Designing a minibinder for methylated-DNA--protein-cysteine methyltransferase

The target, a methylated-DNA--protein-cysteine methyltransferase from Actinomycetes: MDEELHERVRAVIGDVPPGKVATYGDIANLAGAPSPRLVGAILAEDGSDLPWHRILRANGTPAPHLAEEQLARLRTEGVLADGQKVDLRVYRWQQEEPEGGLW

The starting binder, 79 residues long: MSEARRRAVEGLRRNAEATDEPYEREVLERFARKLARAPLEEALELARKLLYHAQAMELDELARLTREFVEEAEEKEAQ

Backbone model:
Amino acid sequence: MDEELHERVRAVIGDVPPGKVATYGDIANLAGAPSPRLVGAILAEDGSDLPWHRILRANGTPAPHLAEEQLARLRTEGVLADGQKVDLRVYRWQQEEPEGGLW
Amino acid sequence: MSEARRRAVEGLRRNAEATDEPYEREVLERFARKLARAPLEEALELARKLLYHAQAMELDELARLTREFVEEAEEKEAQ
């Protein structure tokens, strides 16, 4: 159970494409993790090969410690911030409607 | 291991003891062992990631202890 959950969290994080972002809560919901805190713990312990810079706090901001580095990386991928806030309405992964042409 | 590094490891262990989720506890305990045993350069890299995510998750005490280790180690590298 636990290793499967661990690998699902990692896989969901790794699926966030360049030019998009997700929150810790988004990752938890998609991976079926019990809380966003577990996502943070996995990123800290075993996330060195993952796009951690695409993971933001719920309000669209980085944590203070590496905020400038994170925002700079996001900018190279086309994700722009107003100050330190990324507009999740524009950049949030999985917020785009499915190809809706048949509706 | 320096006192700052030891305190950061203990902070991880306390967080592991505080959670009711067995898997979360296992992840945190594994991280604590890595932080305690890795060569300094690797431990510093792990600690920088820990600091960022602890701040993001609002784990203030762990973030403070981790920052103290990171700052101590970076000061020594500058000498």

The site is made of helices and neighbouring loops. The binder's second helix meets target residues including Leu38 and Glu45, while its third reaches the target's Tyr24, Ala44 and the loop around His65. Every structure and outcome here is a computed prediction, untested by experiment. Each round mutates the incumbent, the best design so far, and is judged against it.

1. To begin with a basic question, what does phenylalanine 31 to isoleucine do to affinity? It raises predicted affinity greatly, and the variant becomes the incumbent. In the second helix, Phe31 rests against the target's Ala44 and Glu45. Ile31 keeps the Glu45 contact, and the binder's Val27 and Arg30 now settle against that glutamate too. The smaller side chain may let the helix sit closer.

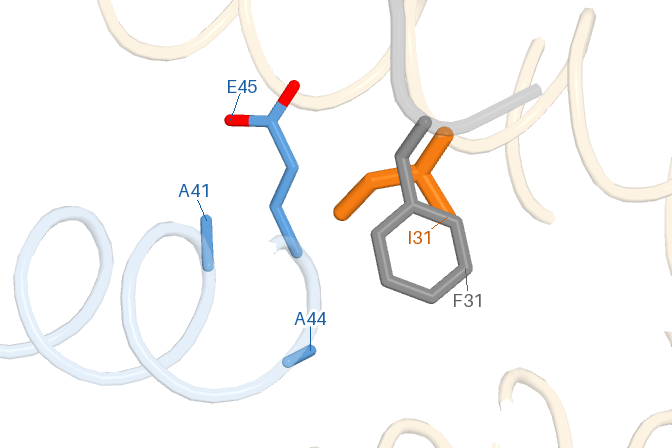
Phenylalanine 31 (old side chain, gray) to isoleucine (new, orange), with the target's Ala41, Ala44 and Glu45 in blue. Each close-up shows one of several predicted models, with close polar atoms joined by dashes; some don't hold up in repeat predictions, and the text doesn't count them.

2. If we introduce arginine 48 to serine and lysine 49 to arginine, should the binder improve? Yes, improvement is expected, and both third-helix mutations are carried forward. Arg48 only grazes the target's His65, whereas Ser48 hydrogen-bonds to it. Lys49 makes little contact, but Arg49 lies against the target's Ala44 and Ser48 and hydrogen-bonds to the backbone of Ala44 and Glu45. Either mutation, or both, could be responsible.

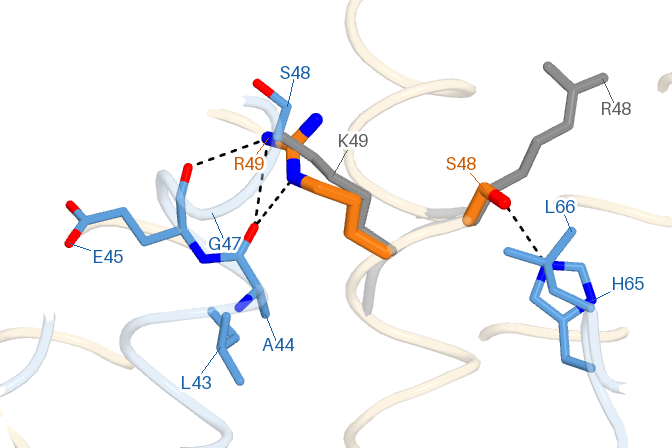
Arginine 48 to serine and lysine 49 to arginine, with target Ala44, Glu45, Ser48 and His65.

3. Which way does affinity move with glutamine 55 to glutamate? It is predicted to stay about where it is. Both side chains touch the target's Pro64 and His65, and the hydrogen bond to the His65 backbone survives. The binder's Tyr52 loses its bond to the target's Ala63 backbone at no evident cost. The incumbent stays.

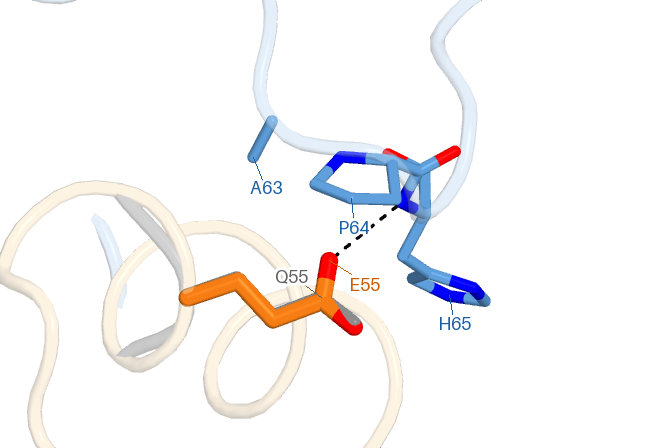
Glutamine 55 to glutamate, with target Ala63, Pro64 and His65.

4. What do lysine 34 to arginine and alanine 56 to phenylalanine do to affinity? They reduce it sharply in the prediction. Position 34 trades a salt bridge with the target's Glu45 for a backbone hydrogen bond. Phe56 keeps alanine's contacts with the target's Tyr24 and Arg57 and adds Ala63, but the binder's Ser48 and Tyr52 lose their bonds to the His65 loop. Crowding by the ring is plausible, though it is not tested alone.

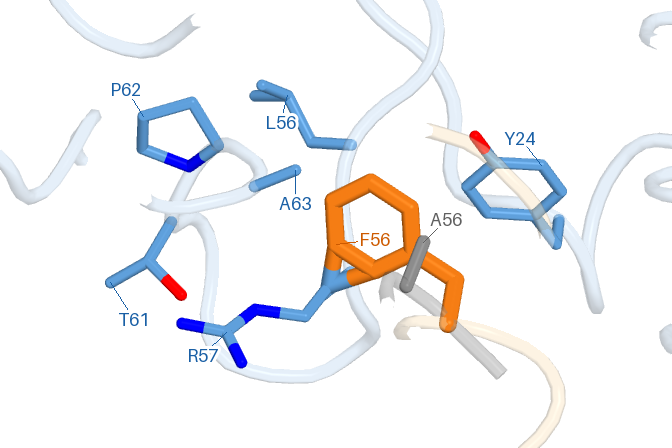
Alanine 56 to phenylalanine, with target Tyr24, Arg57 and Ala63.

5. Should we expect a gain from tyrosine 23 to serine, serine 48 to tyrosine and arginine 49 to leucine? No, expect a steep decline. Ser23 still touches the target's Leu38 but no longer reaches Asp2 or bonds to His6. Tyr48 and Leu49 stay against the target without the hydrogen bonds of their predecessors. Each position gives something up, so the blame cannot be apportioned.

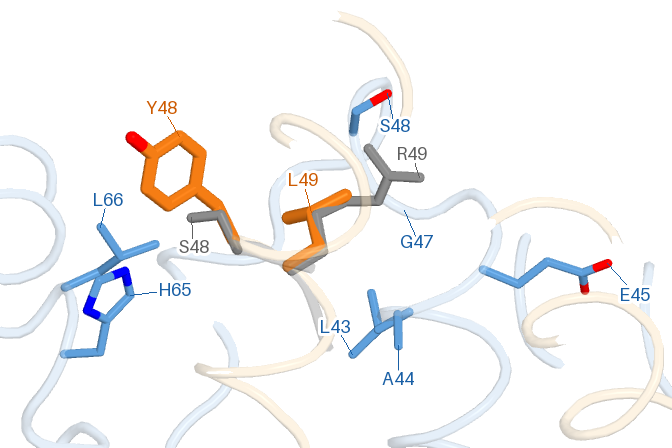
Serine 48 to tyrosine and arginine 49 to leucine, with target Ala44, Glu45 and His65.

6. In which direction does glutamate 26 to lysine take affinity? Nowhere much, by the prediction. In the second helix, Glu26 sits near the like charge of the target's Asp2, and lysine turns that into a salt bridge. Perhaps a pair so near the target's chain end is too mobile to matter. The mutation is not kept.

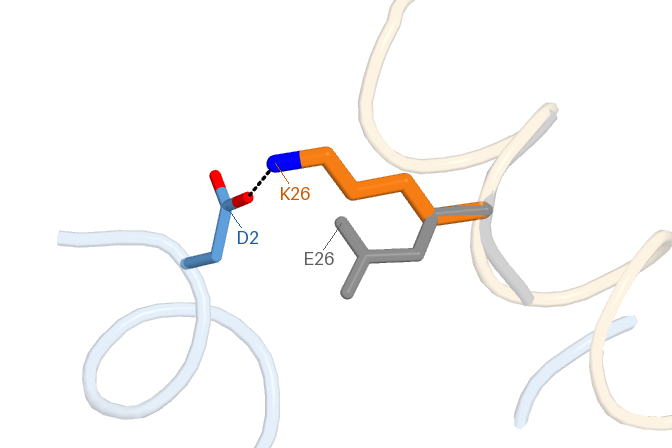
Glutamate 26 to lysine, with target Asp2.

7. What happens with arginine 49 to tryptophan, leucine 51 to asparagine and glutamate 58 to aspartate? Predicted affinity falls a long way. Trp49 reaches the target's Trp52 but forfeits arginine's backbone bonds. Asn51 scarcely meets the target's His65, where leucine had rested, and the binder's Ser48 loses its bond to that histidine. Asp58, in a loop, preserves the salt bridge to the target's Arg57, so the other mutations seem likelier causes.

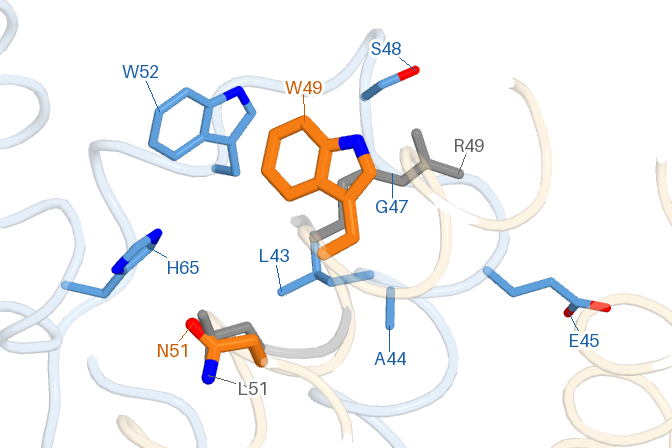
Arginine 49 to tryptophan and leucine 51 to asparagine, with target Ala44, Trp52 and His65.

8. Would arginine 49 to phenylalanine, glutamine 55 to isoleucine and methionine 57 to tryptophan improve the binder? No, a large decline is expected. The nonpolar Phe49 and Ile55 keep contact but lose the hydrogen bonds to the target's backbone. Met57 spans the target's Tyr24, Pro36 and Arg37, whereas the more rigid Trp57 meets only Arg37. Any of these losses could contribute.

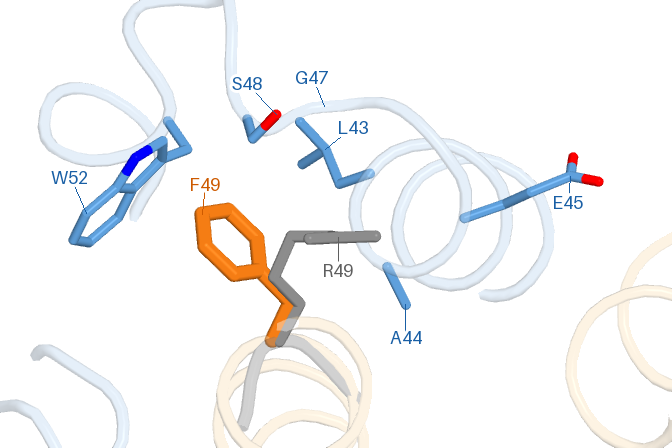
Arginine 49 to phenylalanine, with target Ala44, Ser48 and Trp52.

9. Where does affinity go with leucine 28 to phenylalanine, histidine 53 to tyrosine and glutamine 55 to histidine? Far downward, as modelled. Phe28 makes fuller contact with the target's Ala41. Tyr53 occupies histidine's place but lacks its hydrogen bond to the target's Tyr24, and His55 lets go of the target's His65. The added packing apparently cannot make up for the lost polar contacts.

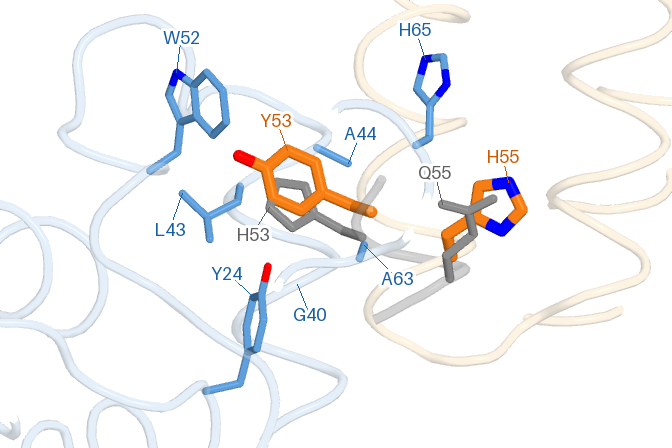
Histidine 53 to tyrosine and glutamine 55 to histidine, with target Tyr24, Ala44 and His65.

10. What does arginine 49 to tyrosine do to affinity? It leaves the predicted value much the same, and arginine stays. Tyr49 gives up the backbone bonds and lies against the target's Ser48 and Trp52, while the binder's Glu21 gains polar contacts with the target's Ser35 and Arg37. Those gains may compensate, but losing arginine's bonds seems insufficient to explain rounds 5, 7 and 8.

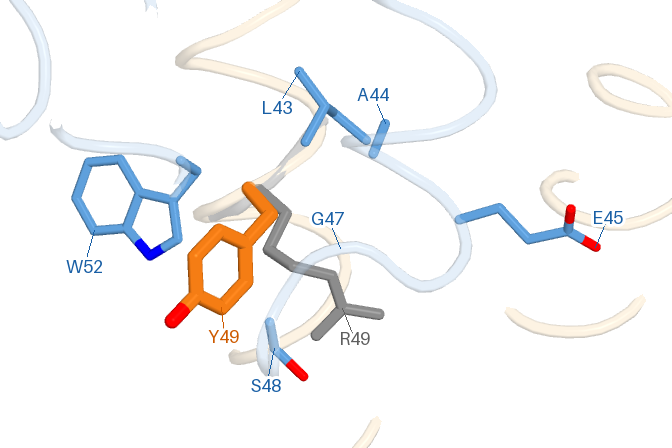
Arginine 49 to tyrosine, with target Ala44, Ser48 and Trp52.

11. If we try leucine 51 to phenylalanine, should the binder improve? No, expect a decline. Both side chains lean on the target's His65, but with the ring present, the binder's Ser48, a helical turn away, loses its hydrogen bond to that histidine. Leucine's shape may simply fit this spot better.

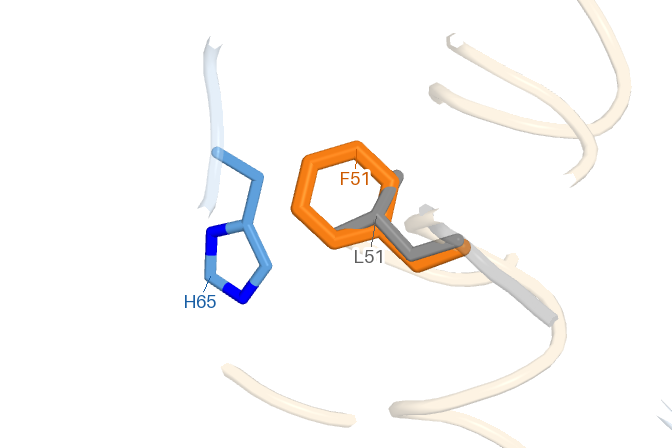
Leucine 51 to phenylalanine, with target His65.

12. Which way does glutamate 24 to tyrosine move affinity? Computed affinity stays roughly put, so the incumbent remains. This second-helix position loses its salt bridge to the target's Arg37, while the ring spreads over Arg37, Leu38 and Ala41. Broader packing may offset the missing charge pair, or the pair may count for little.

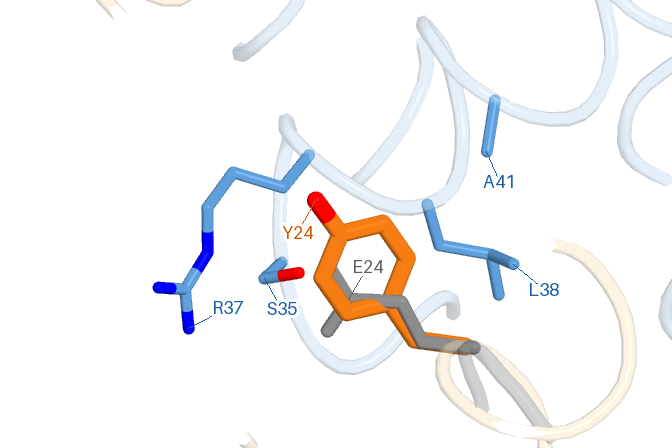
Glutamate 24 to tyrosine, with target Arg37, Leu38 and Ala41.

13. What do tyrosine 52 to leucine and alanine 56 to tryptophan do to binding? They are predicted to weaken it greatly. Leu52 still touches the target's Trp52 but cannot replace tyrosine's hydrogen bonds to Gln70 and the Ala63 backbone. Trp56 has the same partners as alanine, and the binder's Ser48 and Gln55 lose their bonds to the target's His65. Lost polarity and added bulk are both suspects.

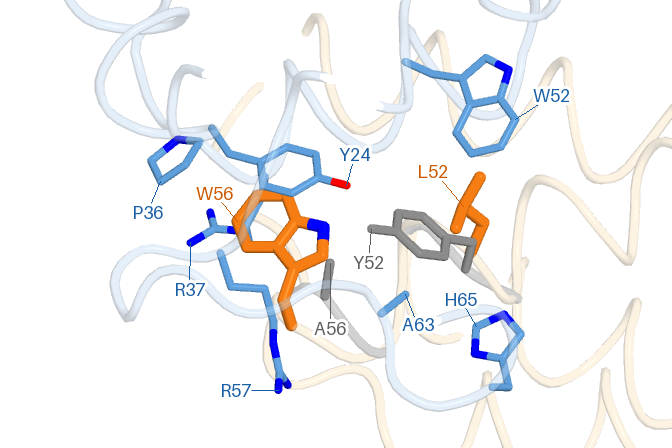
Tyrosine 52 to leucine and alanine 56 to tryptophan, with target Tyr24, Trp52, Arg57 and His65.

14. Should glutamate 21 to aspartate, tyrosine 52 to histidine and glutamate 77 to leucine give a better binder? Yes, improvement is expected, and all three enter the incumbent. His52 keeps tyrosine's packing partners and its bond to the target's Gln70, adds contact with Leu66, and bonds to the backbone there instead of at Ala63. Asp21, in a loop, eases off the target's Pro34, and position 77 in the fourth helix has no lasting target contact either way. His52 is the tempting explanation, but it is not isolated.

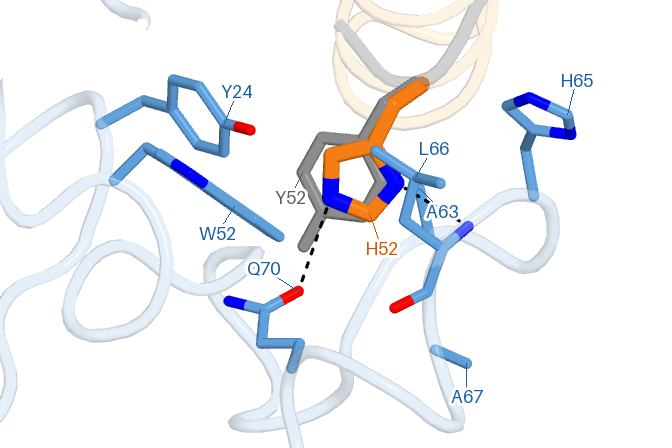
Tyrosine 52 to histidine, with target Trp52, Ala63, Leu66 and Gln70.

15. In which direction does affinity move with leucine 51 to serine? Downward, according to the prediction. Serine still touches the target's His65, so the contacts alone do not explain the drop. A small polar group may cover the histidine less well than leucine does.

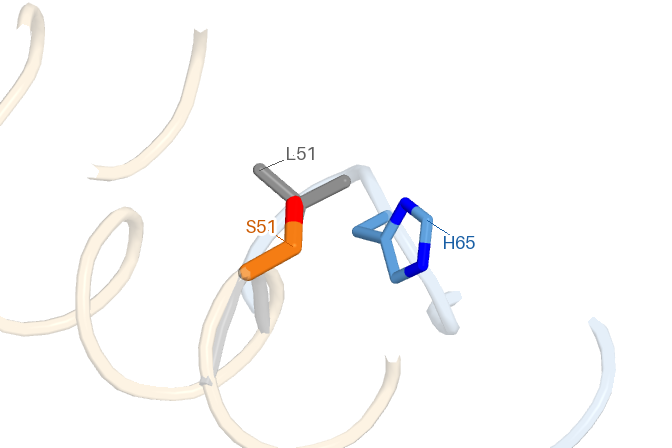
Leucine 51 to serine, with target His65.

16. What do glutamate 24 to arginine, leucine 28 to isoleucine and leucine 50 to isoleucine do to affinity? They leave it about unchanged in the prediction and are not kept. Arg24 replaces the salt bridge to the target's Arg37 with a like-charge pairing, yet gains contact with Leu38 and Ala41. Position 28 still only brushes the target's Ala41, and Ile50 draws back from Ala44. The binder's Met57 and Leu59 make new contacts with Arg37, which may balance the losses.

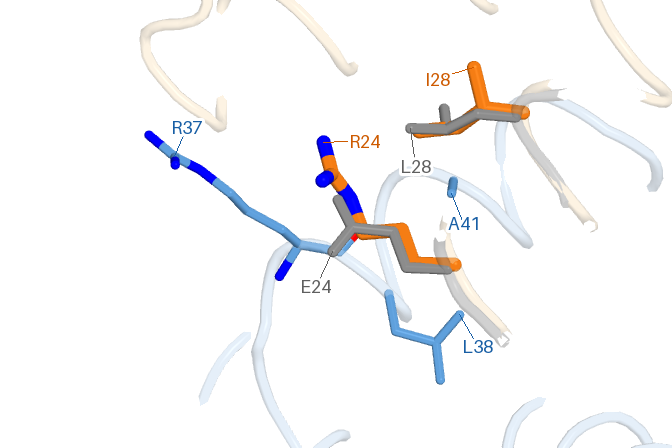
Glutamate 24 to arginine and leucine 28 to isoleucine, with target Arg37, Leu38 and Ala41.

The best design carries the mutations of rounds 1, 2 and 14, ranks far above the start, and has a confidently predicted interface: MSEARRRAVEGLRRNAEATDDPYEREVLERIARKLARAPLEEALELASRLLHHAQAMELDELARLTREFVEEAEEKLAQ

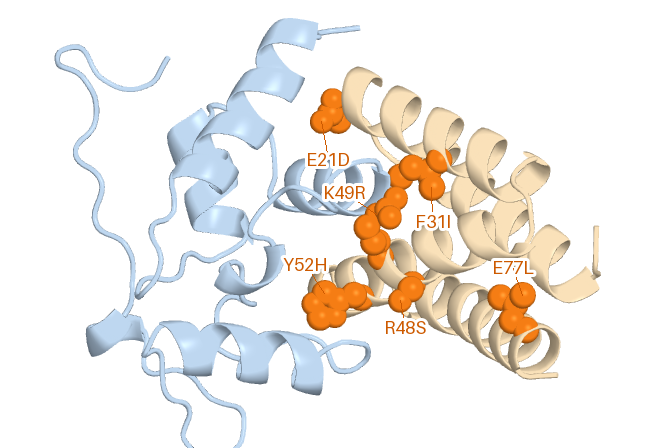
The final complex, with the target pale blue, the binder pale orange and side chains that differ from the start as orange spheres.

So what does this target want? Along the binder's third helix, the predictions favor hydrogen bonding combined with close fit: Ser48, Leu51 and Gln55 around the target's His65, His52 reaching Leu66 and Gln70, and His53, a small Ala56 and a flexible Met57 against the target's Tyr24. Arg49 bonds to the target's backbone, though tyrosine does about as well there, as does glutamate at 55. On the second helix they favor isoleucine over phenylalanine at 31, in a design where Arg30 and Lys34 pair with the target's Glu45 and Tyr23 bonds to its His6. Charge at binder positions 24 and 26 seems to matter little.

The predictions argue against phenylalanine or serine at 51 and, less certainly because the mutations come in groups, against large rings at 56 or 57 and the loss of hydrogen bonds at 23, 52, 53 or 55. They also favor leaving the fit around the target's His65 undisturbed, since every large decline coincides with the loss of its bond to the binder's Ser48.